# Shaping a minibinder against ribonuclease VapC

The target is ribonuclease VapC from Actinomycetes, possibly a single domain of it: MKGVLHTSVVIAPSVSPLPGELAISAATFAELHFGVLVARDDRTRAARLRRLTALERRFDPLPVDDAVAASYGQLTAAVARTGRQPRARTMDLLIAATAHAHDARLYTRNARDLVGIEDLVEVVPVVSEKRG

The starting design is a minibinder of 65 residues: SEEEREEILERLFPIVEDWPEAVALPFLSELKRRAGGGDDDEDAEGEREAEAYVERLWRRWRRRR

Here is the predicted structure of the unmutated complex.
Amino acid sequence: MKGVLHTSVVIAPSVSPLPGELAISAATFAELHFGVLVARDDRTRAARLRRLTALERRFDPLPVDDAVAASYGQLTAAVARTGRQPRARTMDLLIAATAHAHDARLYTRNARDLVGIEDLVEVVPVVSEKRG
Amino acid sequence: SEEEREEILERLFPIVEDWPEAVALPFLSELKRRAGGGDDDEDAEGEREAEAYVERLWRRWRRRR
Repeated sequence: MKGVLHTSVVIAPSVSPLPGELAISAATFAELHFGVLVARDDRTRAARLRRLTALERRFDPLPVDDAVAASYGQLTAAVARTGRQPRARTMDLLIAATAHAHDARLYTRNARDLVGIEDLVEVVPVVSEKRG
Repeated sequence: SEEEREEILERLFPIVEDWPEAVALPFLSELKRRAGGGDDDEDAEGEREAEAYVERLWRRWRRRR
């Protein structure tokens, strides 16, 4: 069983072990790299870079390829059919598209942000803090 | 500033260089919005202009390669 980690899980301070073969989308790595680039001070930048580097050592990223792009199109269409705007969820849908393209479940701390795609992607909520 | 925002985008271009444009452009447009605009161009015309701008920068960067 395969599981893709949403960025919200990756950056969480503590998460119990999750079942399955865990993977991270290249979109999450790019988002984390953005966080390094926009850090306002050297301490924050160093902490973000250390986390990014540690993740790169443990995970080979799942590429954002044509299969992911096709899945992204399907997911954006599904969100649009509910009357919601897919662009409000661009990052979430790109990561979910990685999971869809790989027949993987999506582990996230923000499951409520993914309404409309439940029939296409198994979204599994993850709790890592006492009160959110 | 707009100049800082453009610099951040250009540093992201190598990271997404091999992505299909159908997903790279929406991704870059969202990060451009996060980088400093804070303001959203919510009408359809403003969104098209913002995406077209990102597309022009992206294609210009690729040509210099």

The site is largely helical. It offers a hydrophobic surface formed by the target's Ala27, Ala30, Phe34, Leu37, Val64, Met91 and Leu94, alongside charged residues such as Glu31 and Arg87. The binder covers it with its first two helices and the loop between them. All structures and effects on binding described here are computed estimates, and none has been measured.

Each trial edits the template, meaning the best design so far, and is compared with it.

## Trial 1: R11V and L31W

The edits are R11V in helix 1 and L31W in helix 2. Predicted affinity for the target falls sharply. Binder Val11 touches the target's Leu37, as the arginine does. Binder Leu31 lies against the target's Phe34 and Met91, whereas tryptophan gives up Met91 and meets Glu31. The binder's Leu12, Ile15 and Glu30 also lose contacts. The bulky ring may disturb the fit, but the two edits cannot be judged separately.

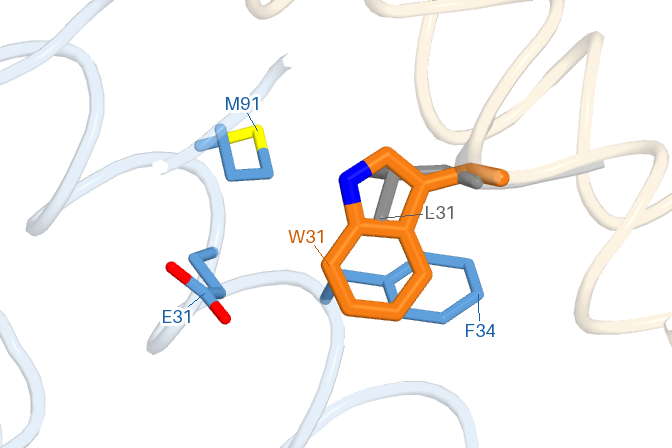
L31W near the target's Glu31, Phe34 and Met91, with the old side chain gray, the new one orange and target residues blue. Only one of the repeated predictions is pictured each time, with dashes for its possible hydrogen bonds; the text follows the consensus of the predictions, so the two can differ.

## Trial 2: F27W

For the F27W variant, binding probably deteriorates. Phe27, in the binder's second helix, rests on the target's Ala30, Met91 and Leu94. Tryptophan keeps the first two but loses Leu94. Although larger, its ring system seems a poorer match for this hydrophobic patch.

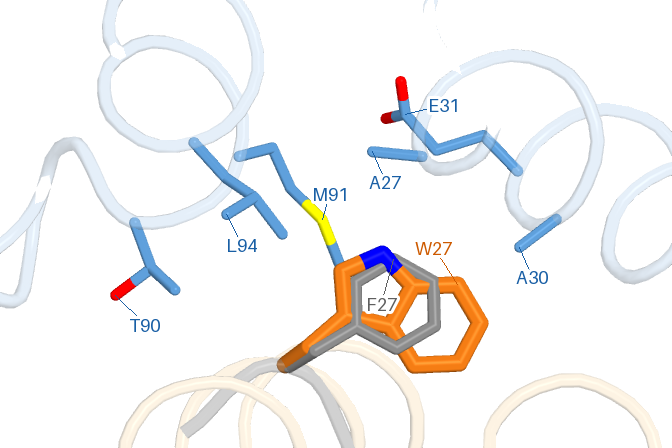
F27W beside the target's Ala30, Met91 and Leu94.

## Trial 3: W19D

W19D is expected to weaken the complex greatly. From the binder's first loop, Trp19 spreads over the target's Ala27, Ala30, Val64 and Leu94. With aspartate there, the binder cannot be placed reliably. The likely cause is that a broad nonpolar ring gives way to a small charged group, which is costly to remove from water.

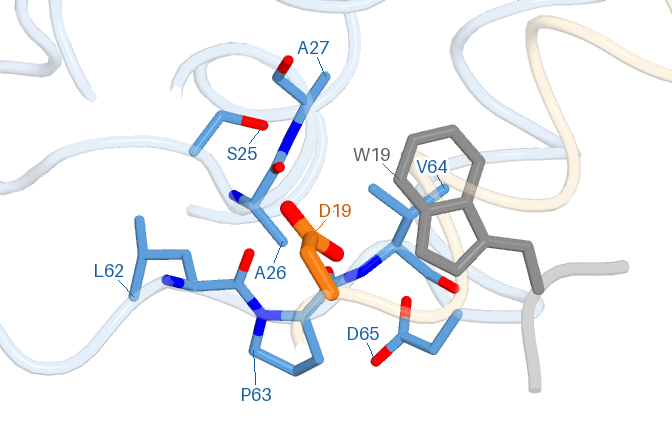
W19D laid onto the template's pose, near the target's Ala26, Ala27 and Val64.

## Trial 4: I15N

With I15N, predicted binding suffers badly. Binder Ile15, in helix 1, sits against the target's Ala30 and His33, while the asparagine variant has no dependable pose. The two side chains are similar in size, so the loss of hydrophobic character is the probable explanation.

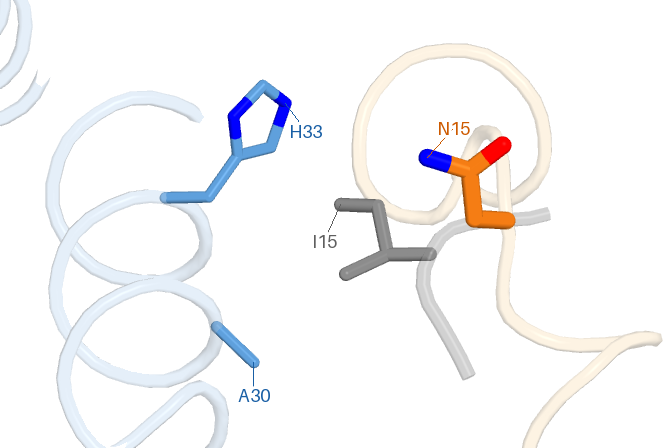
I15N laid onto the template's pose, beside the target's Ala30 and His33.

## Trial 5: P20H and F27E

P20H with F27E gives a far worse predicted binder. The binder's loop residue Pro20 lies along the target's Val64, Asp65, Asp66 and Ala69, and Phe27 covers Ala30, Met91 and Leu94. The variant's position on the target is uncertain. Histidine may loosen a loop that proline stiffens, and glutamate brings charge to a nonpolar patch. Either could be responsible.

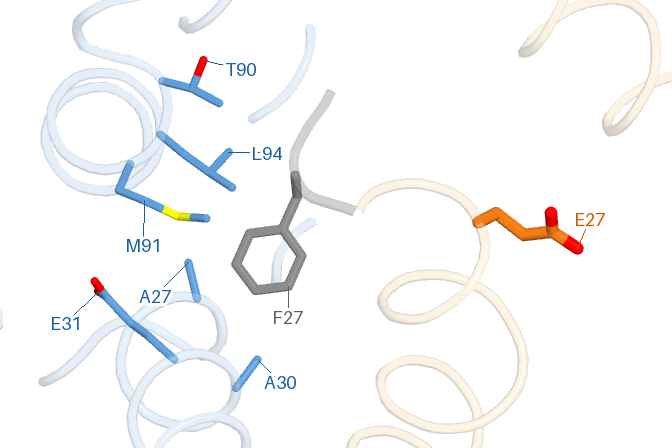
F27E laid onto the template's pose, near the target's Ala30, Met91 and Leu94.

## Trial 6: G38M and Y53L

The edits are G38M in helix 2 and Y53L in helix 3. Predicted affinity improves, and the variant becomes the template. Binder position 38 has no lasting target contact before or after. Leu53, unlike the tyrosine, reaches the target's Leu37, a natural hydrophobic partner.

Helix 1 also appears to shift. Binder Ile8 leaves the target's Phe34 and Val38, and binder Arg11 leaves Leu37. Binder Glu4 gains a salt bridge to the target's Arg45, although it also approaches the like-charged Asp42, and binder Arg5 nears Arg45. The gain belongs to the two edits together.

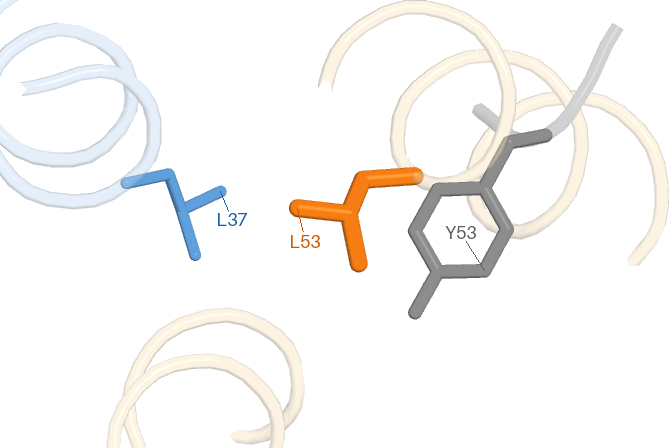
Y53L beside the target's Leu37, with the old binder laid onto the new pose.

## Trial 7: I15V and D40E

For the variant with I15V and D40E, binding probably declines. In the new template, binder Ile15 reaches the target's Ala26, Phe29, Ala30 and His33, but valine retains only Ala30. Binder Asp40, in helix 2, grazes the target's Arg40, and glutamate makes no persistent contact. Binder Arg34 settles against the target's Glu31. The shorter side chain at 15 is a plausible cause of the decline, though it is not isolated.

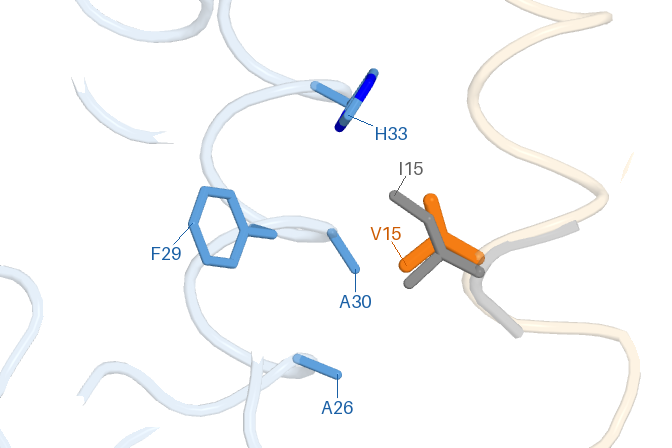
I15V among the target's Ala26, Phe29, Ala30 and His33.

## Trial 8: F27M

F27M is expected to weaken the complex severely. Of the target residues under binder Phe27, methionine keeps Met91 and loses Ala30 and Leu94. Nearby, binder Pro26 parts from the target's Tyr72, and binder Glu30 and Leu31 part from Met91. Hydrophobicity alone seems insufficient here, since a flexible chain does not reproduce the flat phenyl ring.

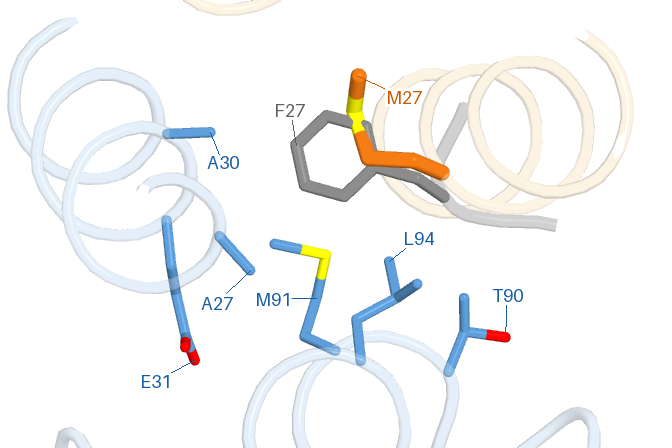
F27M near the target's Ala30, Met91 and Leu94.

## Trial 9: E10S

With E10S, predicted binding suffers. Neither glutamate nor serine at this position in the binder's first helix stays in touch with the target, so contacts do not explain the result. Serine's lower helix propensity may contribute.

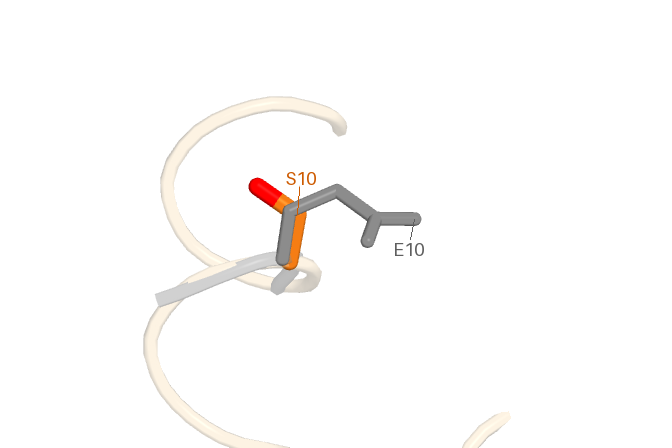
E10S, with no target residue near enough to be drawn.

## Trial 10: R34M

R34M gives a worse predicted binder. Arg34, in the binder's second helix, forms a salt bridge with the target's Glu31 and leans on Phe34. Methionine preserves the Phe34 contact but cannot pair with the acid, which suggests that the positive charge is useful.

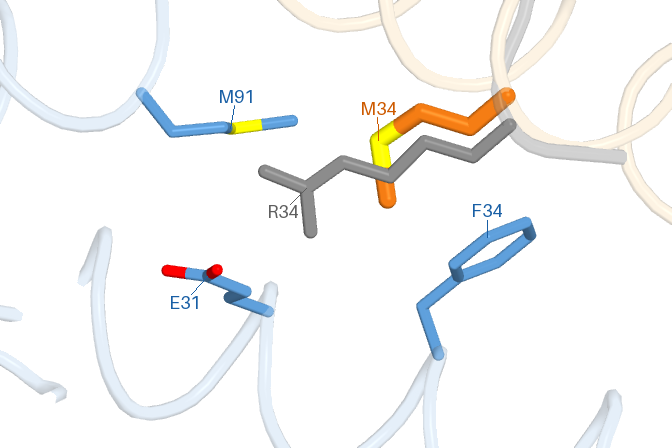
R34M beside the target's Glu31 and Phe34.

## Trial 11: L9H and P20N

The edits are L9H and P20N. Predicted affinity drops steeply. In the template, binder Leu9 in helix 1 meets the target's Leu37, and binder Pro20 lies against Asp65, Asp66 and Ala69. The variant yields no trustworthy pose. Both edits make a contacting residue more polar, and as in trial 5, the effect of losing proline cannot be separated from that of the other edit.

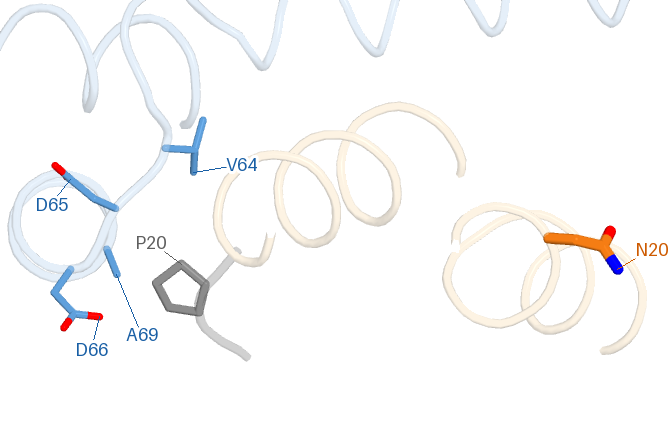
P20N laid onto the template's pose, near the target's Asp65, Asp66 and Ala69.

## Trial 12: L12F and E30L

For the variant with L12F and E30L, binding probably worsens. Binder Leu12, in helix 1, touches the target's Ala30 and His33, and phenylalanine adds Leu37. Binder Leu30, in helix 2, meets the target's Thr90 and Met91, as the glutamate does. However, binder Leu31 loses Met91 and binder Arg34 loses the target's Phe34. The added hydrophobic surface may come at the expense of neighbouring contacts.

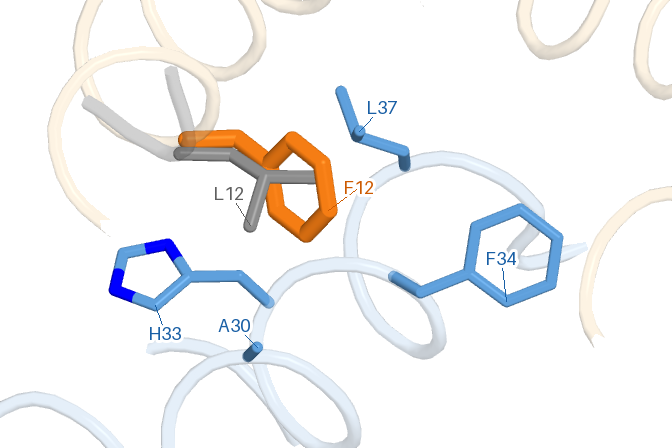
L12F near the target's Ala30, His33 and Leu37.

## Trial 13: L12Y and I15D

L12Y and I15D together are expected to weaken the complex greatly. Binder Leu12 and Ile15 share the target surface around Ala30 and His33, and with both replaced the binder has no well-defined placement. Aspartate probably repeats the difficulty of asparagine in trial 4, although the bulky tyrosine may add to it.

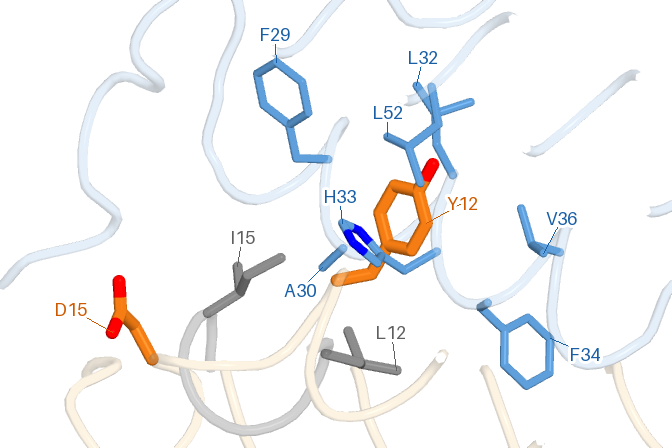
L12Y and I15D laid onto the template's pose, near the target's Phe29, Ala30 and His33.

## Trial 14: W58E

With W58E, predicted binding improves, and the edit joins the template. Position 58, in the binder's third helix, has no sustained target contact with either side chain. Elsewhere, binder Arg34 comes to lie against the target's Glu31, while binder Leu31 loses Met91. These changes do not clearly explain the gain. A polar, helix-favoring residue may simply suit the binder's own structure.

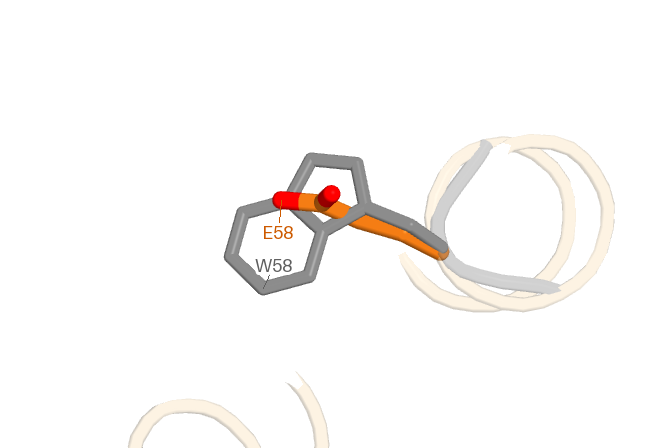
W58E, with no target residue within drawing range.

## Trial 15: I15F

I15F gives a much worse predicted binder. Like binder Ile15, phenylalanine touches the target's Phe29, Ala30 and His33, but it exchanges Ala26 for Pro61. Binder Ile8 also loses the target's His33. The ring may be too large to let helix 1 seat properly. Together with the earlier variants, this suggests that position 15 is sensitive to shape as well as polarity.

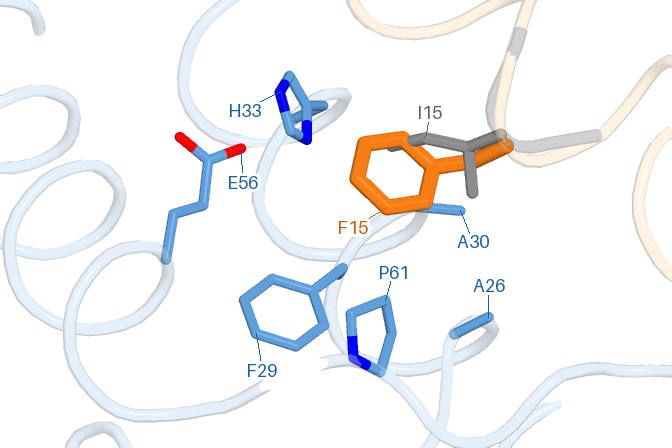
I15F among the target's Ala26, Phe29, Ala30, His33 and Pro61.

## Trial 16: E42G

The edit is E42G, in the binder's second loop. Predicted affinity rises, and the edit is carried forward. Neither residue holds a contact with the target, and binder Arg34 even loses the target's Phe34, so the contacts offer no explanation. Glycine might ease the turn or relieve repulsion in this acidic stretch of the binder.

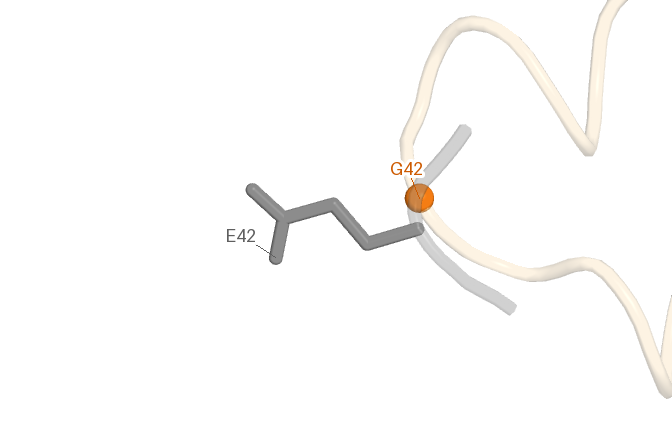
E42G, with no target residue close enough to appear.

## Trial 17: F27M

For F27M on the current template, binding probably deteriorates, though by less than in trial 8. Methionine again keeps the target's Met91 while losing Ala30 and Leu94. Binder Arg34 regains the target's Phe34, but binder Asp43 loses its salt bridge to Arg40. The repeated loss supports a preference for phenylalanine.

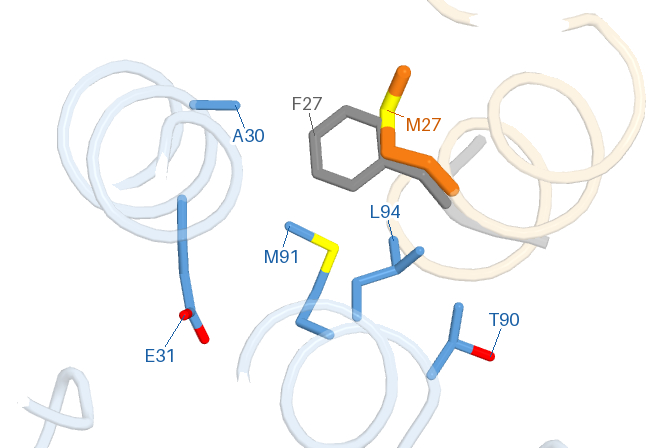
F27M beside the target's Ala30, Met91 and Leu94.

## Trial 18: R56E

R56E is expected to weaken the complex. This charge reversal in the binder's third helix involves no regular target contact, so its effect is presumably indirect. Binder Leu9 loses the target's Leu37, binder Trp19 loses Leu94, and binder Glu4 approaches the like-charged Asp42. Binder Arg34 regains the target's Phe34, apparently without compensating.

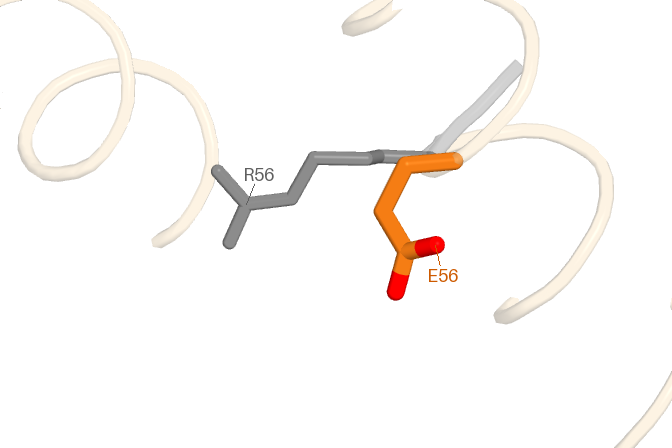
R56E, with no target residue near enough to be shown.

## Trial 19: I8L

With I8L, predicted binding suffers. Binder Ile8, in helix 1, touches the target's His33, Val36 and Leu37, and leucine misses His33. Farther away, binder Trp19 slips from the target's Leu94 and binder Asp43 from Arg40. The two side chains are isomers, so their different branching probably matters.

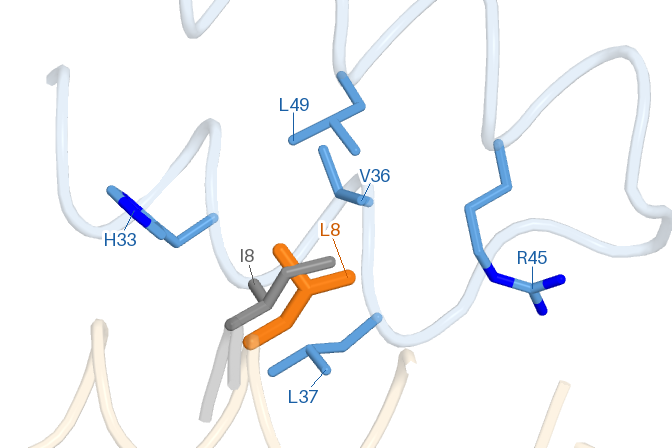
I8L near the target's His33, Val36 and Leu37.

## The final design

The best design is the template from trial 16, which carries G38M, E42G, Y53L and W58E: SEEEREEILERLFPIVEDWPEAVALPFLSELKRRAGGMDDDGDAEGEREAEALVERLERRWRRRR

It is predicted to bind far better than the starting design, and its interface is modelled with confidence. None of the edited residues keeps a steady target contact in this final model, including Leu53, so their benefit is probably indirect.

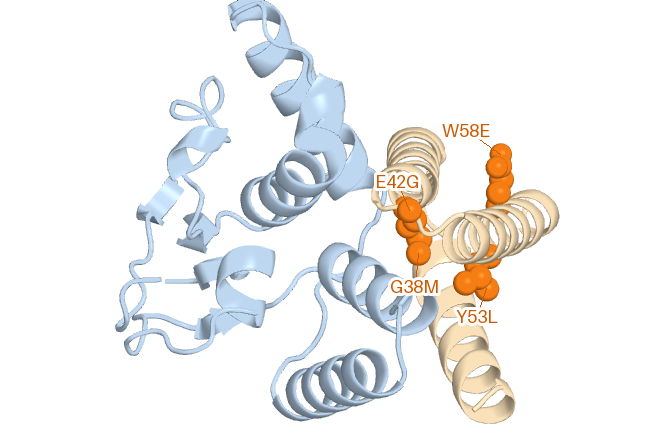
The final complex, with the target pale blue, the binder pale orange and the side chains that differ from the start as orange spheres.

## What this target wants from a binder

The predictions favor a closely fitted hydrophobic face centred on the target's Ala30. Binder position 19 suits tryptophan, which spans the target's Ala27, Ala30, Val64 and Leu94. Position 27 prefers phenylalanine to tryptophan or methionine against Ala30, Met91 and Leu94. Position 15 prefers isoleucine against Ala26, Phe29, Ala30 and His33, as does position 8 against His33, Val36 and Leu37.

The binder's Leu9, Leu12, Pro20 and Leu31 extend this face, but they are edited only in pairs, so their individual requirements are less certain. Binder Val23, never edited, meets the target's Val64, Ala69, Tyr72 and Leu94.

Around this core, the predictions favor a positive charge at binder position 34, opposite the target's Glu31. The final model also pairs binder Arg11 with the target's Glu56, and binder Asp43 with Arg40.

They argue against polar or charged residues at positions 15 and 19, extra bulk at 15 and 27, and the assumption that one hydrophobic side chain can stand in for another. Every predicted gain comes from positions that start without steady target contact, yet E10S and R56E show that such positions can also do harm. The favored course is to preserve the core and explore the surrounding scaffold with care.